Sequence changes in a nanobody against a Segatella HicB antitoxin

The target is a type II toxin-antitoxin system HicB family antitoxin from Segatella.

Target sequence: MMEKIIVDVAWCDRNYGGSLGSNVPGAVVFTAPTLEALQKEAKESLEFHIEGLMENGEDVPEWLKNGDYEFEYNIIR

Starting nanobody, numbered sequentially along the chain: EVQLVESGGGLVQPGGSLRLSCAASGFTFSKSDMSWVRQAPGKGLEWVATISDDGSDTDYVDSVKGRFTISRDNAKKSLYLQMNSLRAEDTAVYYCAKVLGRSRNRLAFYRGQGTLVTVSS

All structures and binding outcomes here are computed predictions, with no laboratory measurement behind them.

Candidate 1 makes the changes N105I and R106S in the binder's CDR3 loop. N105 forms a backbone hydrogen bond with target T31. R106 lies against target F30, E44, S45 and F48, forming salt bridges with E41 and E44 and a hydrogen bond with S45. The calculation strongly disfavors the pair, so the starting design remains the parent sequence. No reliable bound structure emerges. Losing a positive charge beside the target's glutamates is a plausible cause, though the changes are not separated here.

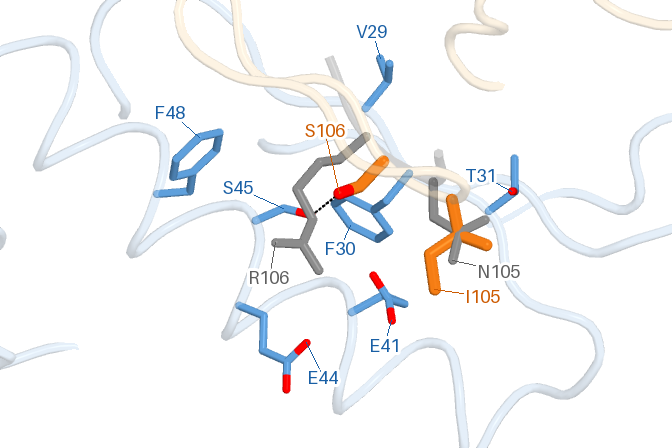
Binder changes R106S and N105I near target T31, E41, E44 and F48, with old side chains gray, new ones orange and target residues blue. In every panel, a dashed line is a polar contact in that particular model; some don't hold up in repeat predictions, and the text doesn't count them.

Candidate 2 carries S103I, at a CDR3 serine that only grazes target F48. The change is predicted to diminish binding sharply and is dropped. The binder cannot be placed with confidence. A bulky, branched isoleucine may disturb the loop, but the serine's faint contact does not explain so large a loss.

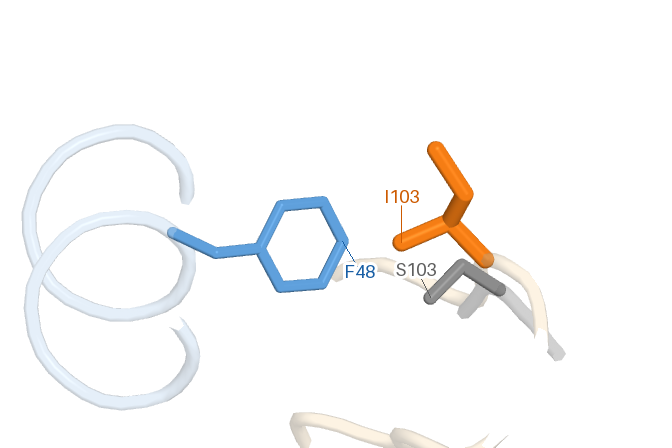
Binder change S103I beside target F48.

Candidate 3 tries R106M alone, replacing the arginine that pairs with E41 and E44 on the target's helix. It is a poorer predicted binder than the parent sequence, and its position on the target is uncertain. Methionine is long and flexible but uncharged, which suggests that packing alone cannot replace the arginine's polar interactions.

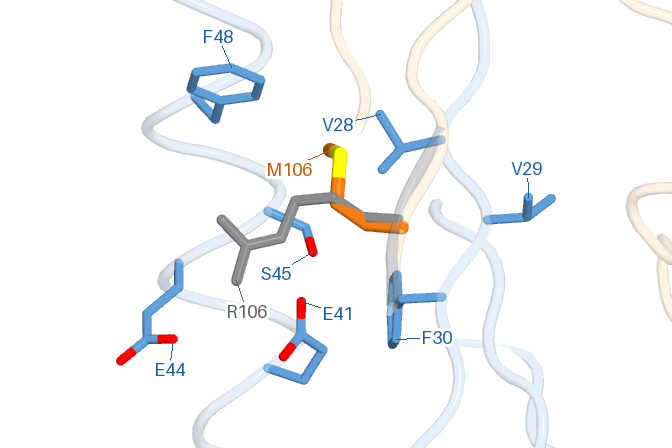
Binder change R106M among target F30, E41, E44, S45 and F48.

Candidate 4 introduces G101A in CDR3, where the glycine makes only marginal contact with target F48. This is predicted to stabilize the complex, and it becomes the parent sequence. The alanine rests against target F48. Binder N105 also gains a hydrogen bond to the backbone of target T31, while binder R106 loses its packing with target F30. The added methyl group probably covers some of the F48 ring, and replacing a flexible glycine may steady the loop.

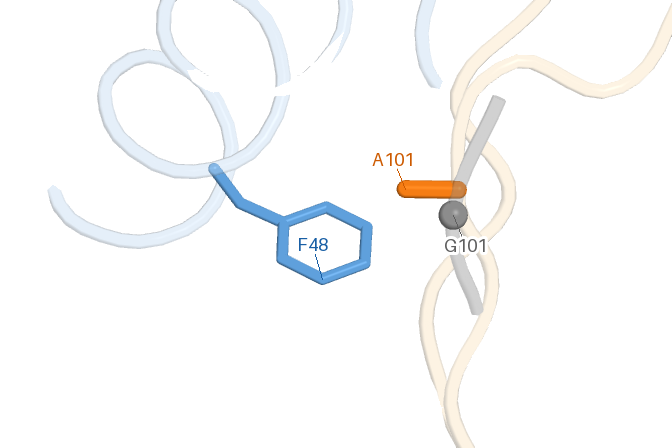
Binder change G101A next to target F48.

Candidate 5 combines N105Y and F109N in CDR3. N105 hydrogen bonds with target T31 and E41. F109 covers A27, V28 and V29 on a target strand and makes a backbone hydrogen bond with A27. The combination is expected to hurt badly and is set aside. The binder shifts, leaving Y105 against target E41 and N109 hydrogen bonded to target H49. Binder R106 loses its salt bridge to target E41 and its packing with E44, and framework L45 leaves target S19. Either change could be responsible, since one removes hydrogen bonds to the strand and the other removes its hydrophobic cover.

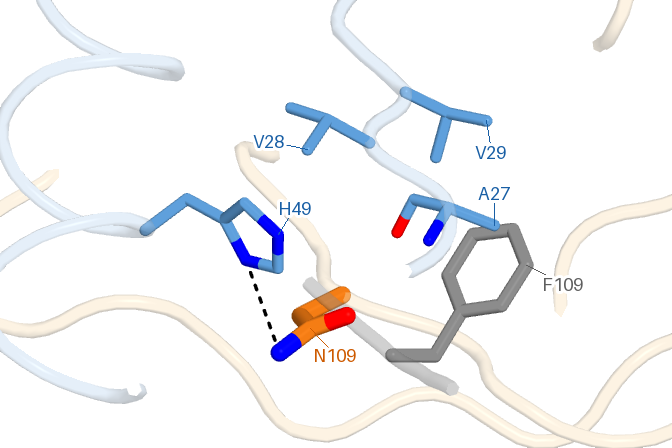
Binder change F109N with target A27, V28, V29 and H49.

Candidate 6 makes S103T, at a serine that now sits against target F48. It is strongly disfavored by the calculation, and the parent sequence stands. Threonine keeps the F48 contact, while binder N105 loses its hydrogen bond to target E41. A small loop rearrangement is possible, but the contacts hardly account for the size of the penalty.

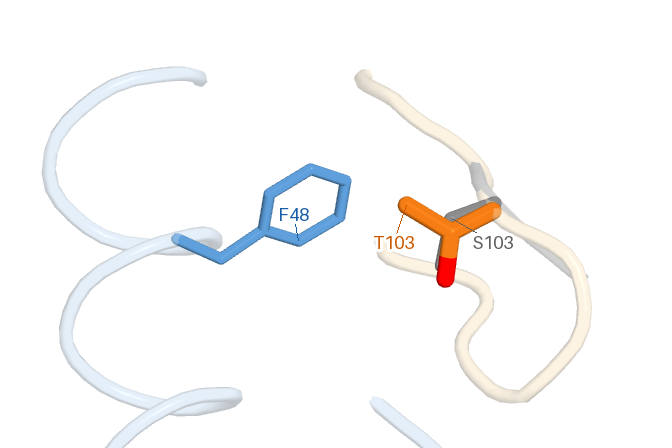
Binder change S103T beside target F48.

Candidate 7 brings together N105D, R106F and Y110D. N105 hydrogen bonds with target T31 and E41, and R106 pairs with target E41 and E44. Y110, also in CDR3, contacts target P25, G26 and L53 and hydrogen bonds with E58. The result is a far poorer predicted binder, with no dependable model of the complex. Charge repulsion is a reasonable inference, because the set removes a positive charge and adds negative ones near target glutamates. No single change can be blamed.

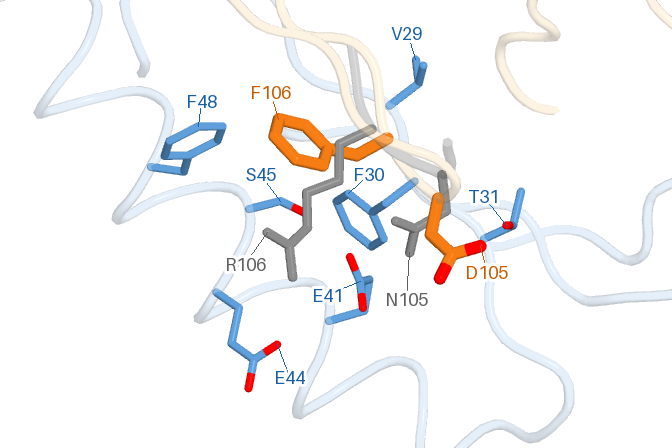
Binder changes R106F and N105D near target T31, E41, E44 and F48.

Candidate 8 applies A101F, enlarging the alanine that rests on target F48. This is predicted to destabilize the complex severely, so alanine stays. The calculation settles on no trustworthy binding arrangement. A site that accepts a methyl group may lack room for a rigid ring so close to the backbone.

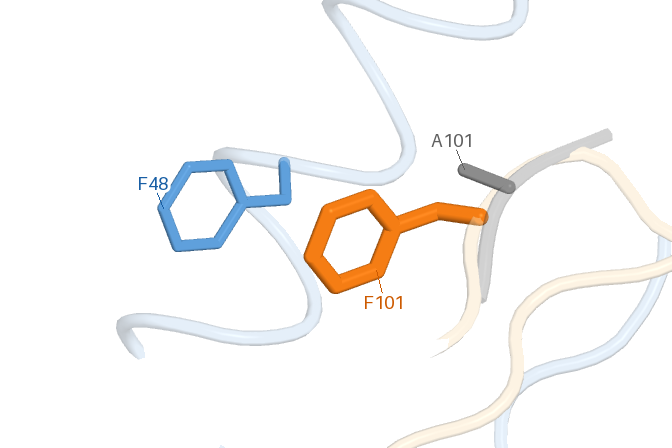
Binder change A101F next to target F48.

Candidate 9 tests F109W, at the phenylalanine lying across target A27, V28 and V29. Predicted binding diminishes greatly and the change is discarded. The new contacts cannot be assigned reliably. Tryptophan is still aromatic, so its larger size or different shape may be what prevents a fit along the strand.

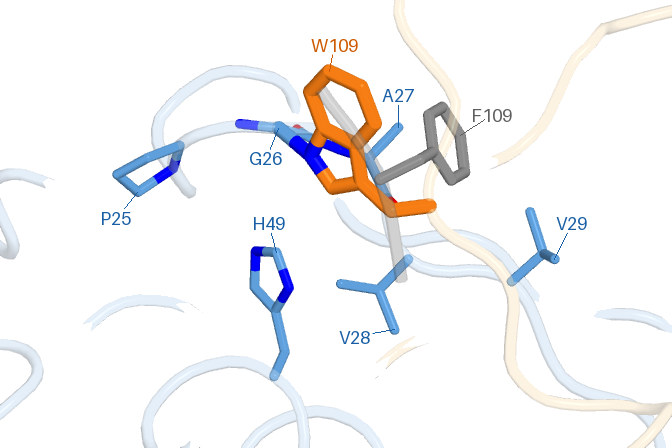
Binder change F109W with target P25 through V29 and H49.

Candidate 10 carries L107F, at a CDR3 leucine whose backbone hydrogen bonds with that of target V29. The calculation disfavors it by a wide margin. The V29 bond survives, but the side chain of binder N105 loses its hydrogen bonds to target T31 and E41, and binder L45 trades contact with target S19 for A27. The ring seems to disturb how the binder sits on the strand while adding no packing of its own.

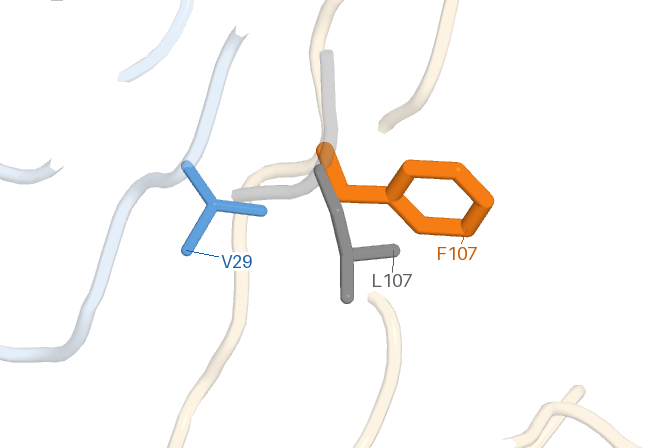
Binder change L107F beside target V29.

Candidate 11 makes R106N, at the arginine that reaches along target S45 and F48 to E41 and E44. It is expected to hurt binding greatly, and the arginine is retained. No credible placement of the binder results. Asparagine is polar but short and neutral, so it probably supplies neither the reach nor the charge that suits this acidic patch.

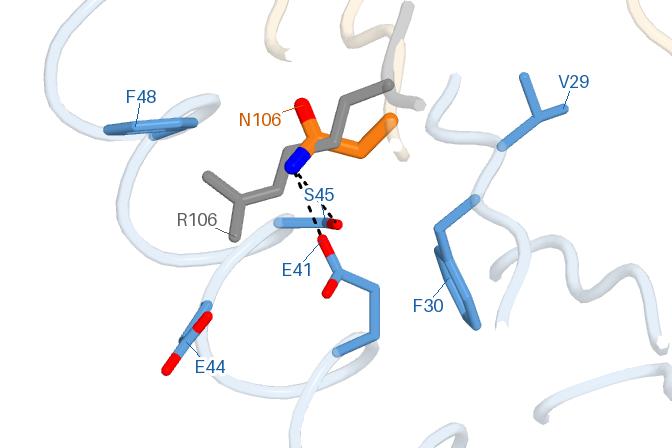
Binder change R106N among target E41, E44, S45 and F48.

Candidate 12 pairs R102M with A108S in CDR3. R102 just brushes target F48, and A108 nestles against target V28, F48 and H49. The pair is predicted to boost binding, and both changes enter the parent sequence. M102 remains at the fringe of target F48. S108 no longer contacts target V28, but stays against F48 and H49 and adds a hydrogen bond to H49. A small side chain offering the histidine a polar partner is the most visible explanation, although R102M may also contribute.

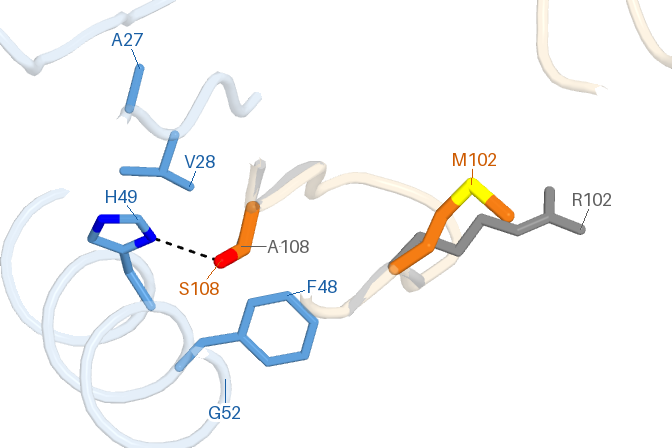
Binder changes A108S and R102M near target V28, F48 and H49.

Candidate 13 tries S103T in the updated parent sequence, where the serine still lies against target F48. Predicted binding is essentially unchanged, and the parent sequence is kept. Threonine makes the same F48 contact. The same change is costly in candidate 6, before R102M and A108S, so its effect appears to depend on the surrounding loop.

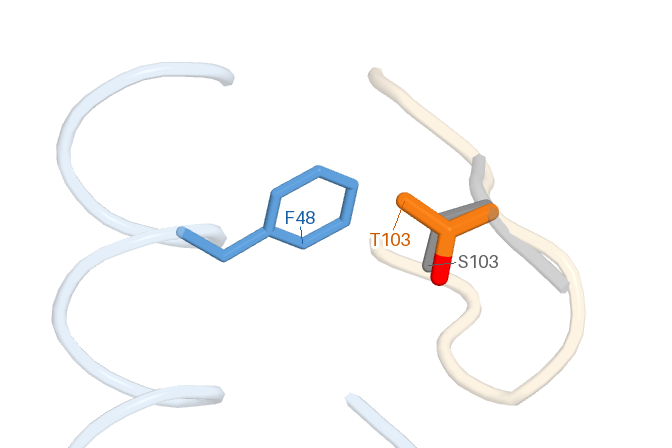
Binder change S103T with target F48.

Candidate 14 combines D33Y, A101K and S103T. D33, in CDR1, has no consistent contact with the target, while A101 and S103 both touch target F48. The calculation favors this set, and all of it is carried forward. K101 extends along target F48, E51 and G52 to form a salt bridge with E55. T103 stays on target F48, Y33 finds no steady partner, and binder R106 loses its hydrogen bond to target S45. The lysine's slender chain and charged tip may suit this helix where a phenylalanine ring does not, but its share of the gain is not isolated.

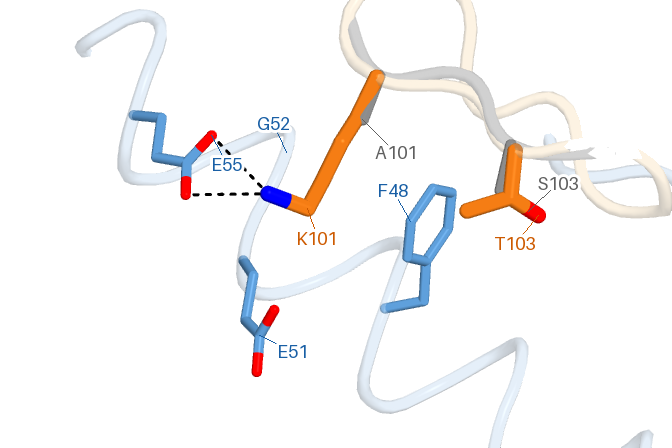
Binder changes A101K and S103T near target F48, E51, G52 and E55.

Candidate 15 makes M102W, R106K and L107T. M102 skims target F48, R106 forms salt bridges with target E41 and E44, and L107 both packs against and hydrogen bonds with target V29. Together they are predicted to destabilize the complex, and none is kept. W102 stays peripheral. K106 retains the bridge to target E41 but not to E44, and T107 keeps only the backbone bond to target V29. Binder Y110 also loses its hydrogen bond to target E58. Arginine's broad charged group may span the glutamates better than lysine can, and the lost leucine packing could matter too.

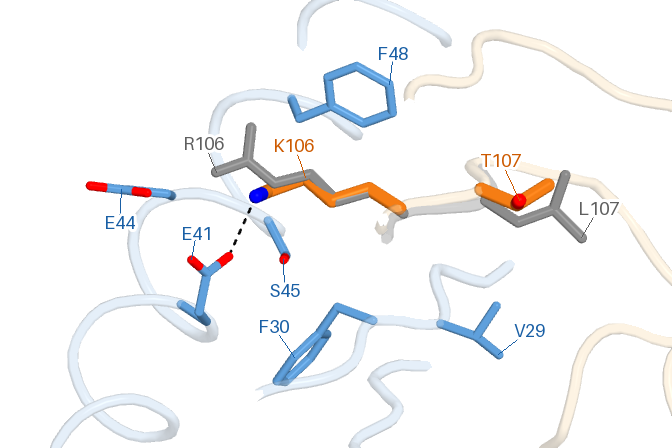
Binder changes R106K and L107T near target V29, E41, E44 and F48.

Candidate 16 tests Y110F, removing the hydroxyl from a tyrosine that touches target P25, G26, L53 and E58 and hydrogen bonds with E58. It is expected neither to help nor to hurt appreciably, so the parent sequence stays. Phenylalanine preserves the packing without the hydrogen bond, suggesting that this neutral bond adds little.

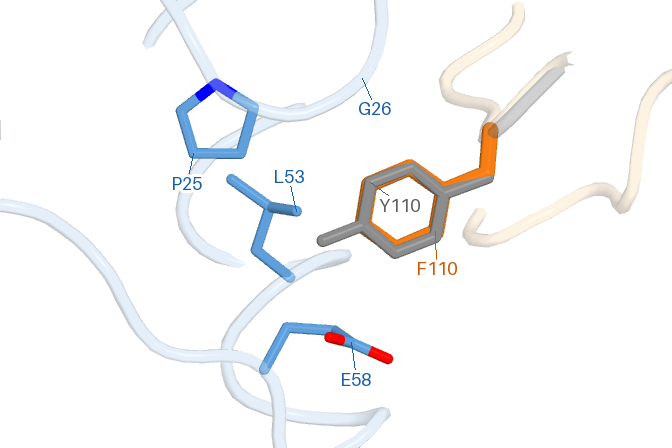
Binder change Y110F with target P25, G26, L53 and E58.

Candidate 17 tests Y110K, replacing the same ring beside target P25, G26, L53 and E58. This is a better predicted binder and becomes the parent sequence. K110 keeps contact only with target E58, now through a salt bridge. In the framework, binder D62 regains the salt bridge to target R14 seen in the starting design, and binder L45 loses a backbone hydrogen bond to target S19. Matching the charge of E58 appears to be worth more than the ring's wider packing.

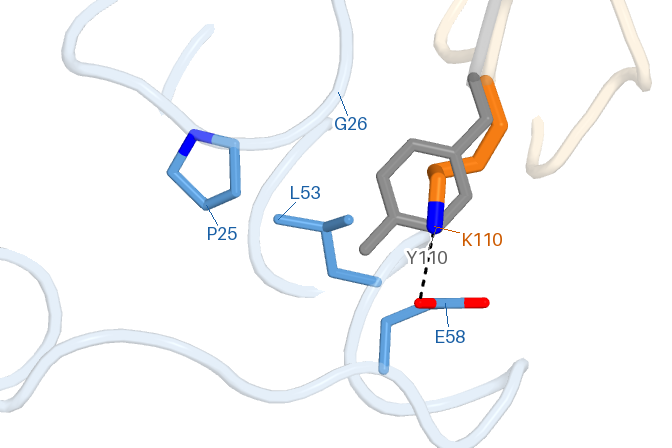
Binder change Y110K with target P25, G26, L53 and E58.

Candidate 18 joins L100P and K101Q in CDR3. L100 lies against target G52, L53 and N56, with a backbone hydrogen bond to N56, while K101 runs along the helix to target E55. The pair is predicted to diminish binding drastically and is not adopted. The bound geometry is too uncertain to interpret. Proline may distort the backbone, and glutamine cannot form the salt bridge, so either could contribute.

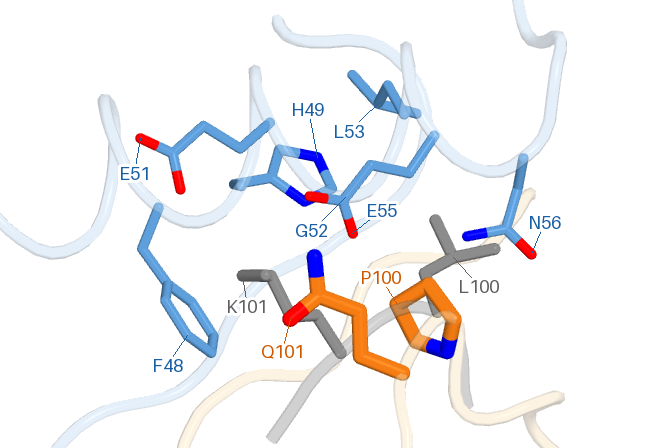
Binder changes L100P and K101Q, laid onto the parent sequence's pose, near target F48, G52, L53, E55 and N56.

Candidate 19 carries K101W, F109S and K110R. K101 pairs with target E55, F109 covers target A27 through V29, and K110 pairs with target E58. The calculation heavily disfavors the set, leaving the parent sequence in place. W101 touches target F48 and hydrogen bonds to its backbone, but the E55 bridge is gone. S109 hydrogen bonds with the backbone of target A27 without covering the strand, and R110 preserves the bridge to target E58. Elsewhere, binder L45 moves from target V29 to A27, binder L100 loses contact with target G52, and binder R111 gains a hydrogen bond to target G26. The new hydrogen bonds apparently cannot offset the lost packing and charge pairing, though the individual effects are unresolved.

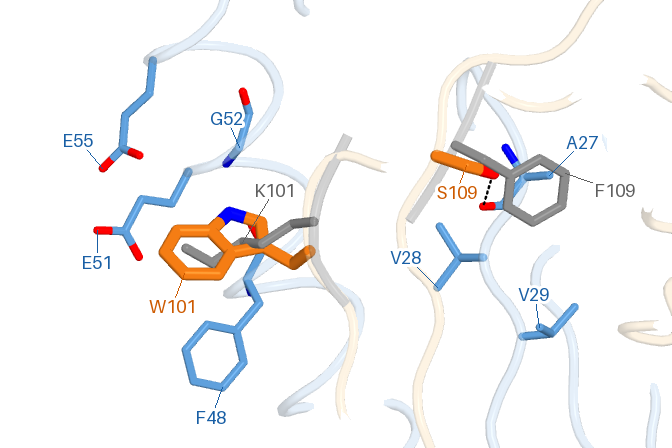
Binder changes F109S and K101W near target A27, V28, V29, F48 and E55.

The best design overall is candidate 17, a far better predicted binder than the starting nanobody, with a confidently modelled interface. It differs from the start by D33Y, G101K, R102M, S103T, A108S and Y110K.

Final sequence: EVQLVESGGGLVQPGGSLRLSCAASGFTFSKSYMSWVRQAPGKGLEWVATISDDGSDTDYVDSVKGRFTISRDNAKKSLYLQMNSLRAEDTAVYYCAKVLKMTRNRLSFKRGQGTLVTVSS

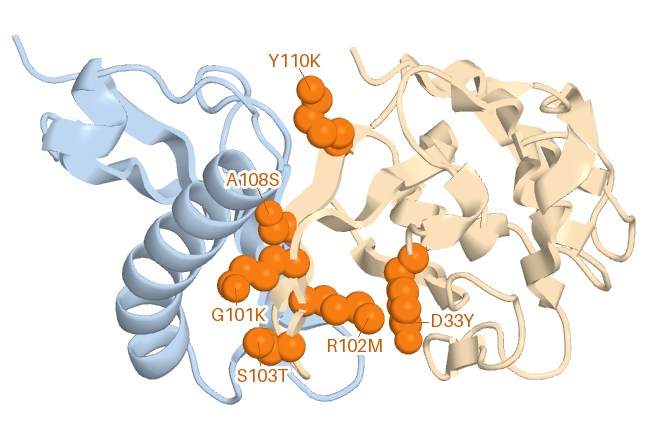
The whole final complex, with the target pale blue, the binder pale orange and side chains that differ from the start as orange spheres.

Against this target, the predictions favor a CDR3 that pairs with the strand while laying side chains along the neighboring helix. The backbones of binder N105, L107 and F109 hydrogen bond with target T31, V29 and A27, respectively. The preferred side chains are a hydrogen-bonding asparagine at 105 and hydrophobic leucine and phenylalanine at 107 and 109.

They also favor positive charges facing the target's glutamates: binder R106 toward E41 and E44, K110 toward E58, and probably K101 toward E55. Every candidate that replaces R106 is disfavored. Near target F48 and H49, the best design uses a small hydrogen-bonding serine at binder position 108. Binder L100 and K98 engage the helix around target N56, while framework K43, L45 and D62 meet target R77, V29 and R14, respectively. The contacts give no clear role to binder Y33 or M102.

The predictions argue against removing the charge at binder position 106, placing large rings at 101 or 107, and enlarging F109. Position 103 calls for caution, since isoleucine is disfavored and threonine is tolerated only in the later loop sequence. Acidic residues at 105 and 110, small polar residues at 109 and proline at 100 also look unfavorable, though that evidence comes only from combined changes.